# Greasy Rings and Charged Edges: Building a Binder for a DUF1828 Domain

The target is a DUF1828 domain-containing protein from *Lactobacillus crispatus*. The binder is a minibinder, a small protein of 76 residues. No laboratory measurement supports anything below: the structures and the binding outcomes are both computed predictions.

Target sequence: MDVYSNSDSLLINRIFDSDDRTTYEMKFLDLNKEEIRVSYVKKEKRYTDEGYTLYLLSEKRKECRLDTLSPELYGALDKIAKKYGVTLINNELMIDKDSSENNIKHYEMANLLNCILAINSLIRFTDIFAHN

Starting binder, the first reference: SLTIELKQDKETGEKTVTVNGTTKDLEPLVYIQFVNFLEALKEAIKIFPKEPVDKRAIEVIKELLEQNKEYKEANQ

Folding the sequences together gives this model.
């Protein structure tokens, strides 16, 4: 696994490259104060959060005894994802490379990152962060 | 400074959120978080009708402004 400095240093701290995927550690923190990661799966030509965003949401709701994902919340997550061109399937957020007409380098990765940031922000409106 | 106003239409019950102020002093990484926070806020007012969404939003904005101050000091 190789670590590179990225040519777009505004958003990315580190790059971990392996045979099957490239993982980008971003300059943004998740709900656990750890750097958000986005993986590019080379065979699928797809960016993914590997399901970690919804895993964190589910874990945080359990800690506050919010143990059921309501249809309204799921609908909001799906609506947000669609705004960024991101697909939510089996608790995984993903976007295919070249899924847009835009040819800007890393455009789809940035859309996935923005989607992750929006979803992380959504759970800040619950009681689970009122006790921080 | 940034301010948030939550309004509810008395006839329809529809809630709207207005954010006022300027983003000109926001560092790029903070600005990115702010715009995505606004997208989340639009959905939050619909799905958390009994939560104090405006108070939670103020808390988030305060955190972003503190983060902005830290970035400005680091970039000096």
């Amino acid at each position: 696994m190789d670590v590179y400095s990225n040519s777009d240093s505004l958003l990315i701290n580190r790059i971990f490259d392996s045979d099957d995927r490239t993982t980008y550690e971003m300059k943004f923190l998740d709900l656990n104060k750890e750097e958000i990661r986005v993986s590019y799966v080379k065979k699928e030509k797809r960016y993914t959060d590997e399901g970690y965003t919804l895993y964190l949401l589910s874990e945080k709701r359990k800690e506050c005894r919010l143990d059921t994902l309501s249809p309204e919340l799921y609908g909001a997550l799906d609506k947000i994802a669609k705004k960024y061109g991101v697909t939510l399937i089996n608790n995984e957020l993903m976007i295919d490379k070249d899924s847009s007409e835009n040819n800007i380098k890393h455009y789809e990765m940035a859309n996935l990152l923005n989607c992750i940031l929006a979803i992380n922000s959504l759970i800040r409106f619950t009681d689970i962060f009122a006790h921080n | 400074s940034l301010t948030i106003e939550l309004k509810q239409d008395k006839e329809t019950g529809e809630k709207t959120v207005t954010v006022n102020g300027t983003t000109k002093d926001l560092e790029p990484l903070v600005y990115i978080q702010f715009v995505n926070f606004l997208e989340a806020l639009k959905e939050a007012i619909k799905i958390f009708p009994k939560e104090p969404v405006d108070k939670r939003a103020i808390e988030v904005i305060k955190e972003l402004l503190e983060q902005n101050k830290e970035y400005k000091e680091a970039n000096q």

The site poses a mixed chemical problem. The target offers a greasy surface built from residues such as F28, L122 and F125, and charged groups sit close by: K79, K83, R124 and D127. A binder must bury oily side chains against the first while matching charges with the second. The starting binder does this mainly with helix 1, helped by helix 2 and the loop between them. Each step below tries one or more swaps on the reference, meaning the best design so far.

## Step 1: Y31F

The swap was Y to F at position 31, in helix 1. It is predicted to diminish binding sharply, so the reference stayed as it was. Y31 had no lasting contact with the target, and the model could not place the F31 version reliably. The swap removes only a hydroxyl group, and the contacts do not explain why that should cost so much.

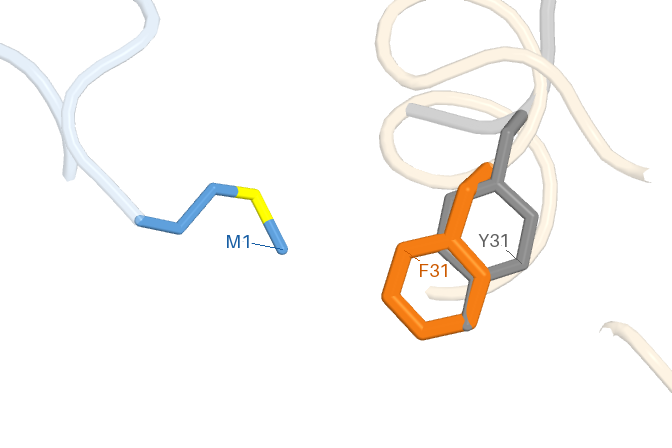
Close-up of Y31F, with the old side chain in gray, the new one in orange and the target's M1 in blue. Only one of the repeated predictions is pictured each time, with dashes for its possible hydrogen bonds; only those that persist from model to model count as bonds in the text.

## Step 2: L29F, E39L and L41F

Three helix 1 swaps came together: L to F at position 29, E to L at 39, and L to F at 41. The set is predicted to diminish binding severely, and it was dropped. In the reference, L29 sat against the target's L10, K27 and F28, L41 touched F125, and E39 formed a salt bridge with K83. No dependable pose emerged for the variant. Leucine carries no charge, so losing the partner for K83 probably hurt, but the three effects cannot be separated.

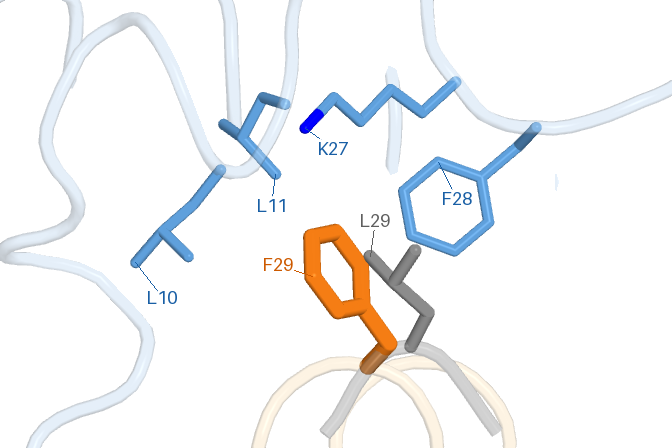
Close-up of L29F beside the target's L10, L11, K27 and F28.

## Step 3: R56H

Here R became H at position 56, in helix 2. Predicted binding fell sharply, and the reference was kept. R56 had been doing two jobs, lying against the target's F125 and forming a salt bridge with D127. The model gave no trustworthy placement for H56. Histidine is shorter than arginine and usually mostly uncharged near neutral pH, so it is likely a poorer partner for D127.

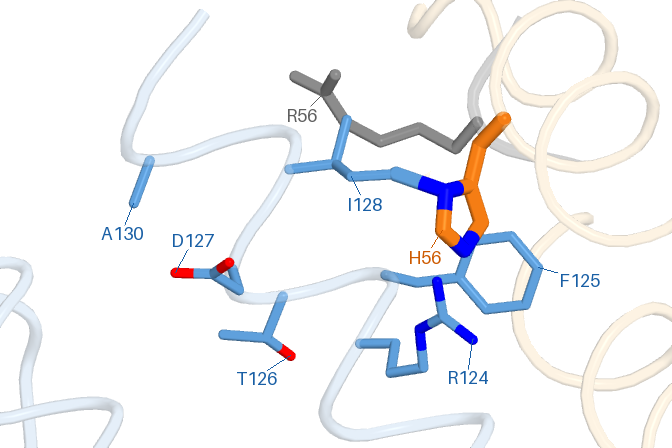
Close-up of R56H near the target's R124, F125, T126, D127, I128 and A130.

## Step 4: L29P

Position 29, near the start of helix 1, was changed from L to P. This swap is predicted to diminish binding by a wide margin, leaving the reference unchanged. L29 had nestled against the target's L10, K27 and F28, and with P29 the binder's position could no longer be predicted with confidence. Proline's stiff ring probably makes a poor stand-in for leucine's longer, more flexible side chain.

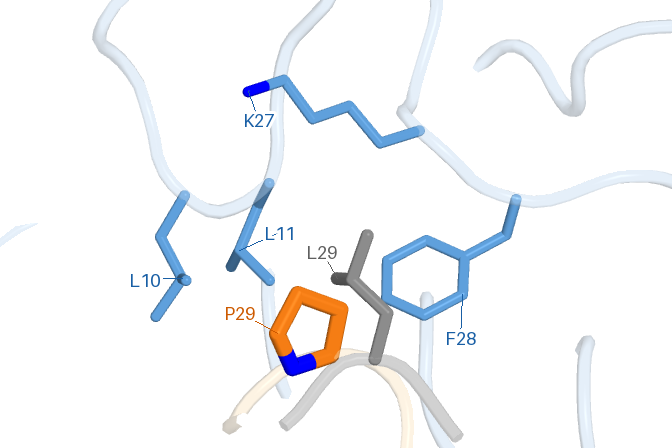
Close-up of L29P beside the target's L10, L11, K27 and F28.

## Step 5: E43D

The swap was E to D at position 43, in helix 1. It is predicted to weaken binding greatly, and it was not carried forward. E43 had rested against the target's K79 and I80, while the D43 version gave no pose worth reading. Aspartate keeps the negative charge but is one carbon shorter, which suggests that reach matters here as well as charge.

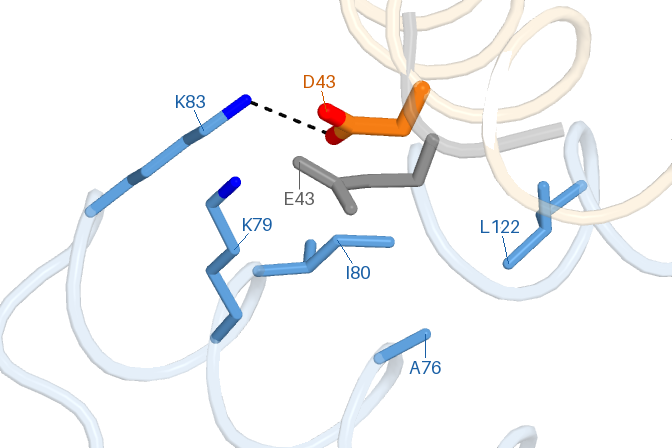
Close-up of E43D near the target's A76, K79, I80, K83 and L122.

## Step 6: N36Q and R56N

Two swaps were made together: N to Q at position 36 in helix 1, and R to N at 56 in helix 2. The pair is predicted to diminish binding strongly, so the reference held. N36 had hydrogen-bonded to the target's Y84 and N114 and lain close to L117 and A118, while R56 had contacted F125 and paired with D127. The variant had no reliable pose. N56 lacks arginine's positive charge, a likely handicap beside D127, though N36Q may share the blame.

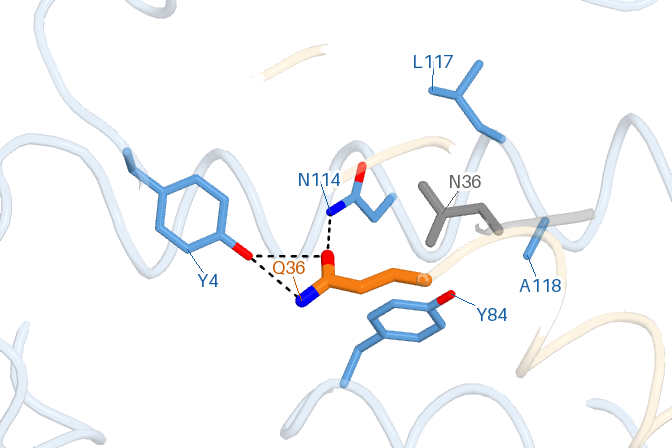
Close-up of N36Q near the target's Y4, Y84, N114, L117 and A118.

## Step 7: A44D and Y71K

A became D at position 44 in helix 1, and Y became K at 71 in helix 2. Together they are predicted to cut binding heavily, and neither was kept. A44 had been in contact with the target's F125, whereas Y71 had no lasting target contact. The model did not settle on a pose for the variant. A charged aspartate is a poor match for a greasy aromatic ring, which may account for part of the loss.

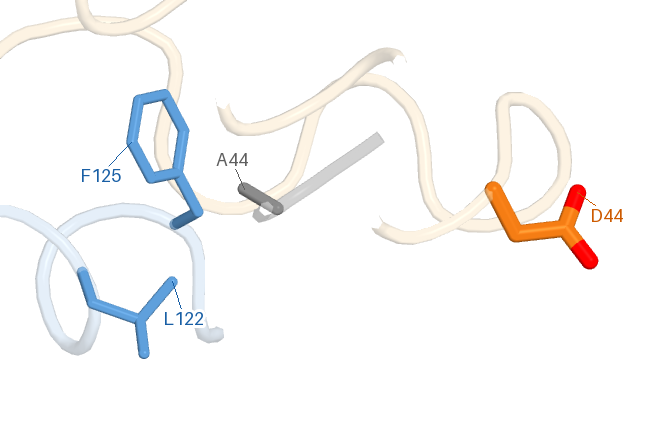
Close-up of A44D near the target's L122 and F125, with the variant laid onto the earlier design's pose.

## Step 8: F48T

At position 48, in the loop between the helices, F was replaced by T. The result is a steep predicted loss of binding, and the reference remained in place. F48 had lain against the target's L122, F125 and T126. T48 left the model without a confident arrangement. Threonine is smaller, more polar and has no aromatic ring, so it probably covers this oily patch less well.

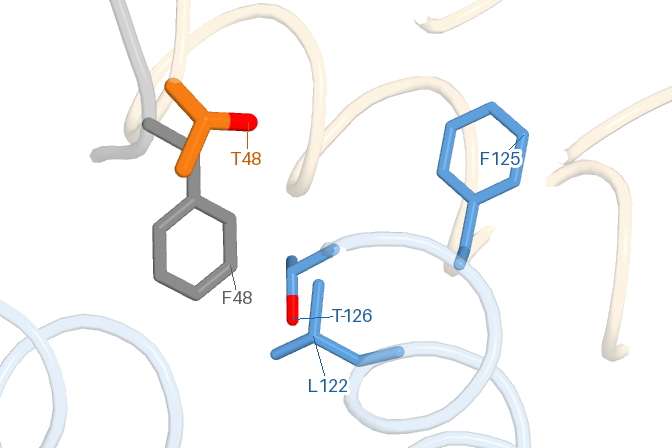
Close-up of F48T beside the target's L122, F125 and T126.

## Step 9: A44F and A57F

This step put F in place of A at two positions, 44 in helix 1 and 57 in helix 2. The pair is predicted to diminish binding sharply and was set aside. This time the pose could be read. F44 reached the target's L122, F125 and F129, but F57 made no lasting contact, where A57 had only grazed F125. The whole binder shifted, and A40 lost S121 while I47 lost L73. The added bulk probably forced that shift, though which phenylalanine was responsible is unclear.

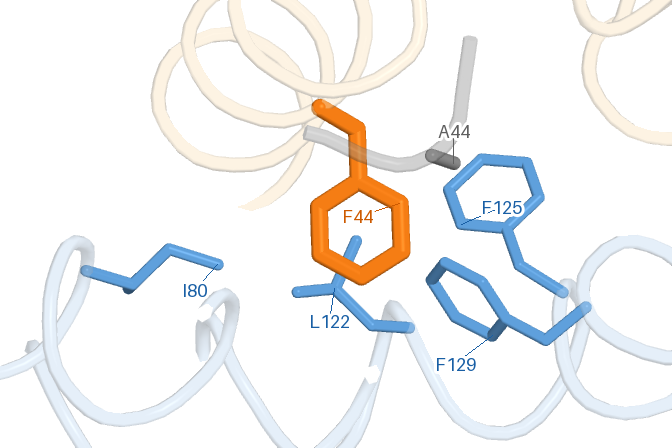
Close-up of A44F near the target's I80, L122, F125 and F129.

## Step 10: L29I, N36Q and E63L

Three swaps were combined: L to I at position 29 and N to Q at 36, both in helix 1, and E to L at 63 in helix 2. Predicted binding dropped severely, so the reference was retained. Before the change, L29 touched the target's L10, K27 and F28, N36 hydrogen-bonded to Y84 and N114, and E63 formed a salt bridge with R124. No dependable pose followed. L63 cannot pair with R124's charge, a plausible cost, but the set does not show which swap mattered most.

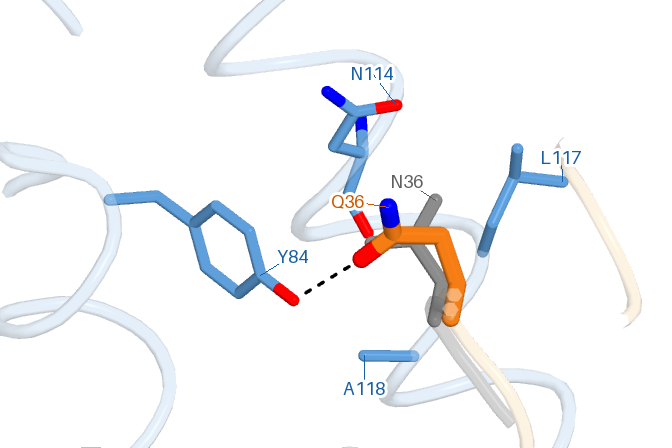
Close-up of N36Q near the target's Y84, N114, L117 and A118.

## Step 11: E43N and E63Y

E became N at position 43 in helix 1, and E became Y at 63 in helix 2. The two together are predicted to diminish binding greatly, and the reference stood. E43 had sat against the target's K79 and I80, and E63 had paired with R124. The model offered no reliable placement for the variant. Both swaps remove a negative charge close to a positive target residue, which is a reasonable suspect for the loss.

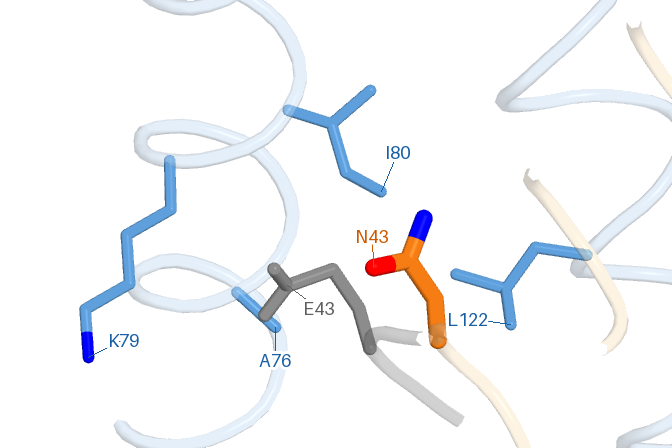
Close-up of E43N near the target's A76, K79, I80 and L122.

## Step 12: A44G, F48Y and A57V

The swaps were A to G at position 44 in helix 1, F to Y at 48 in the loop, and A to V at 57 in helix 2. As a set they are predicted to weaken binding severely, and they were discarded. All three positions had been in touch with the target's F125, though A57 only lightly, and F48 also met L122 and T126. The pose was not trustworthy. With three changes around one ring, the contacts do not show which did the harm.

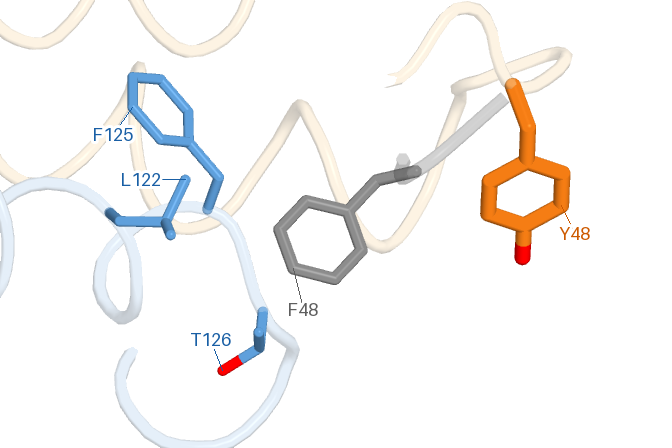
Close-up of F48Y near the target's L122, F125 and T126, with the variant laid onto the earlier design's pose.

## Step 13: E51R

At position 51, in helix 2, E was replaced by R. The swap is predicted to boost binding, and it became part of the new reference. E51 had been close to the target's D127, negative beside negative. R51 made no lasting contact of its own, so the gain probably comes from removing that repulsion rather than from a new bond. Elsewhere, E39 now lay against K83 and F48 reached I128, while Q33 lost F28.

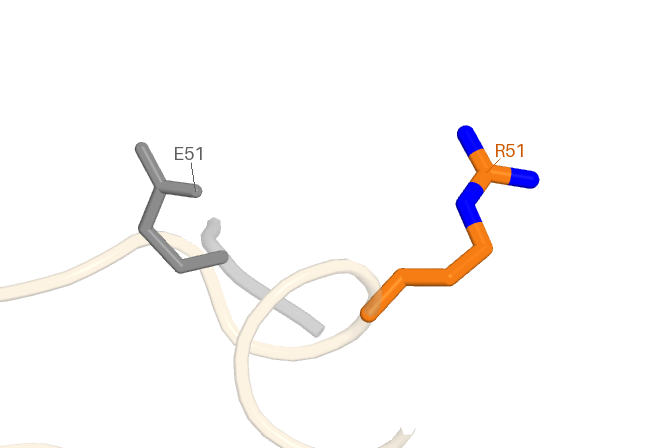
Close-up of E51R, with the old binder laid onto the new pose and no target residue near enough to be drawn.

## Step 14: I47L, P52A and V60I

This step joined I to L at position 47 in helix 1 with P to A at 52 and V to I at 60, both in helix 2. The trio is predicted to boost binding, and all three swaps were carried forward. L47 kept its contacts with the target's E72 and L73, and I60 kept R124 and F125. A52 gave up P52's contact with I128, and Q33 regained F28. These modest changes do not clearly explain the gain, and the credit cannot be divided among the swaps.

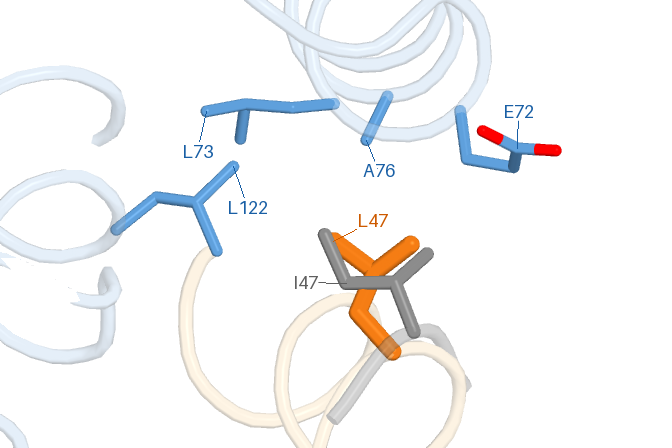
Close-up of I47L near the target's E72, L73, A76 and L122.

## Step 15: F48Y

Position 48 in the loop went from F to Y, this time alone. The swap is predicted to leave binding about unchanged, so the reference was not replaced. Y48 kept the target's F125 and T126 and added I128 and F129, while A57 lost its contact with F125. Tyrosine retains the aromatic ring, which may be why this position tolerated it.

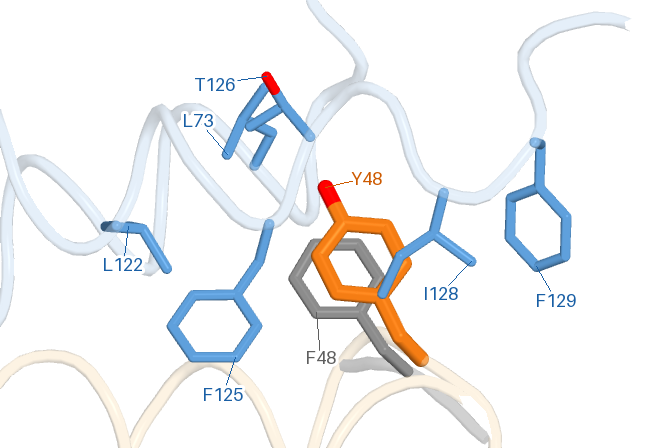
Close-up of F48Y near the target's L73, L122, F125, T126, I128 and F129.

## Step 16: E14K and D25V

E became K at position 14 in strand 2, and D became V at 25 in strand 3. The pair is predicted to boost binding, and both swaps joined the reference. Neither position had a lasting contact with the target, before or after. Together they remove two negative charges from the binder, but the contacts do not show why that would help, or whether one swap did most of the work.

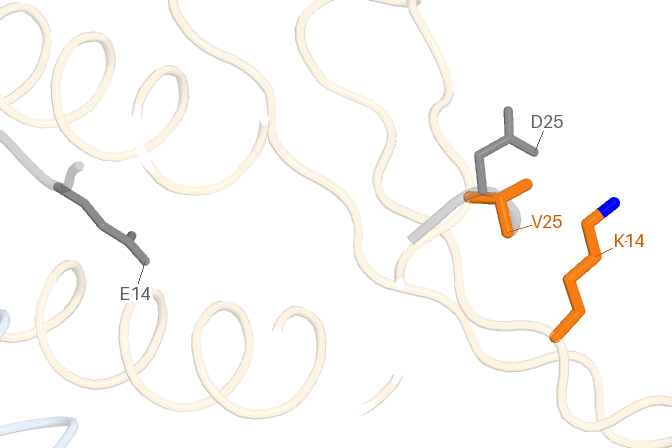
Close-up of E14K and D25V, with the old binder laid onto the new pose and no target residue near enough to be drawn.

## Step 17: F37I and F48I

Both swaps were F to I, at position 37 in helix 1 and position 48 in the loop. Together they are predicted to diminish binding sharply, and the reference was kept. I37 held on to the target's F125, but I48 retained only T126, losing F125 and I128. R56 also came near R124, positive beside positive. Isoleucine is greasy but not aromatic, so the missing ring at 48 is a likely contributor, though F37I cannot be ruled out.

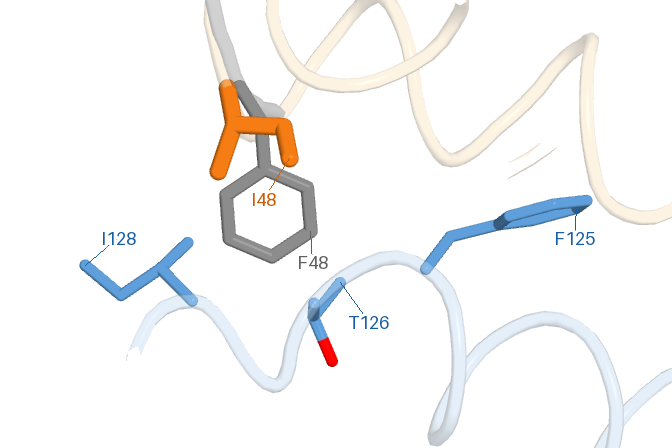
Close-up of F48I near the target's F125, T126 and I128.

## Step 18: E39Q and F48E

The swaps were E to Q at position 39 in helix 1 and F to E at 48 in the loop. The pair is predicted to diminish binding severely, and it was rejected. Q39 replaced the salt bridge to the target's K83 with a hydrogen bond, and E48 did little more than graze T126, where F48 had met F125, T126 and I128. A charged side chain suits that oily patch poorly, which probably contributed, but E39Q may have too.

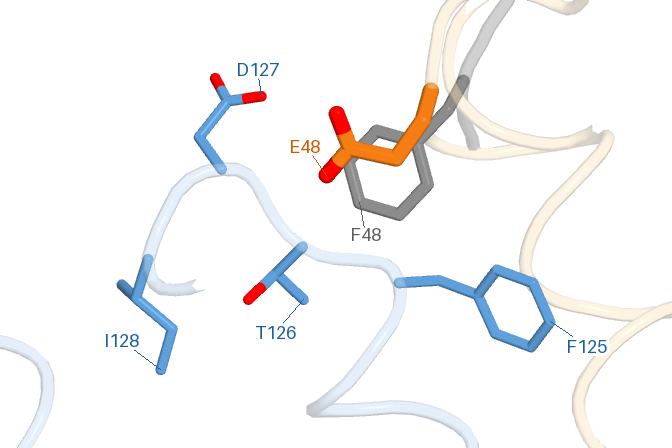
Close-up of F48E near the target's F125, T126, D127 and I128.

## The best design and what this target wants

The best design is the reference from step 16, which carries E51R, I47L, P52A, V60I, E14K and D25V. Its binding is predicted to be far stronger than the starting binder's.

Final binder: SLTIELKQDKETGKKTVTVNGTTKVLEPLVYIQFVNFLEALKEAIKLFPKRAVDKRAIEIIKELLEQNKEYKEANQ

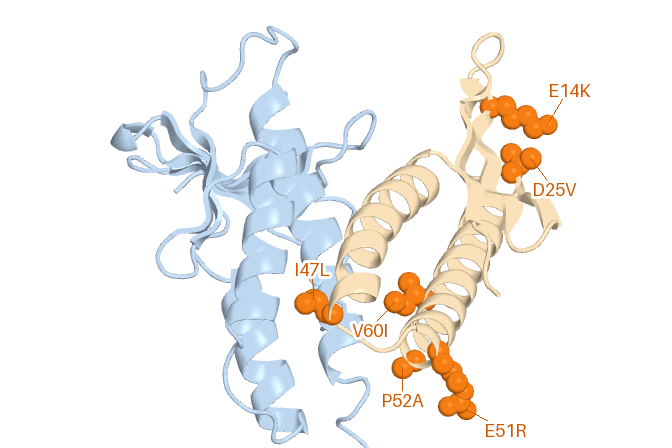
The whole final complex, with the target in pale blue, the binder in pale orange and the side chains that differ from the start as orange spheres.

The predictions favor an aromatic residue at position 48, against the target's F125 and T126. Phenylalanine served well and tyrosine alone matched it, while threonine alone failed. Isoleucine and glutamate also fared badly, though each had a companion swap. At position 29, they favor leucine beside K27 and F28: proline alone was costly, and phenylalanine and isoleucine failed in company.

Charge needs to be matched around this core. Position 56 favors arginine, which can lie against F125 and pair with D127; histidine alone was a poor substitute. Position 43 favors glutamate near K79 and I80, since even the shorter aspartate was costly. Glutamates at 39 and 63, facing K83 and R124, look worth keeping, but their replacements were tested only alongside other swaps. The same doubt applies to N36, which hydrogen-bonds to Y84 and N114, and to the small alanine at 44, beside F125.

What to avoid is a negative charge at position 51, near D127; arginine there was favored even without a lasting contact. The sets at 47, 52 and 60, and at 14 and 25, are favored only as sets. Finally, Y31 is best left alone: its loss was costly for reasons the contacts do not reveal, a reminder that a residue can matter without touching the target.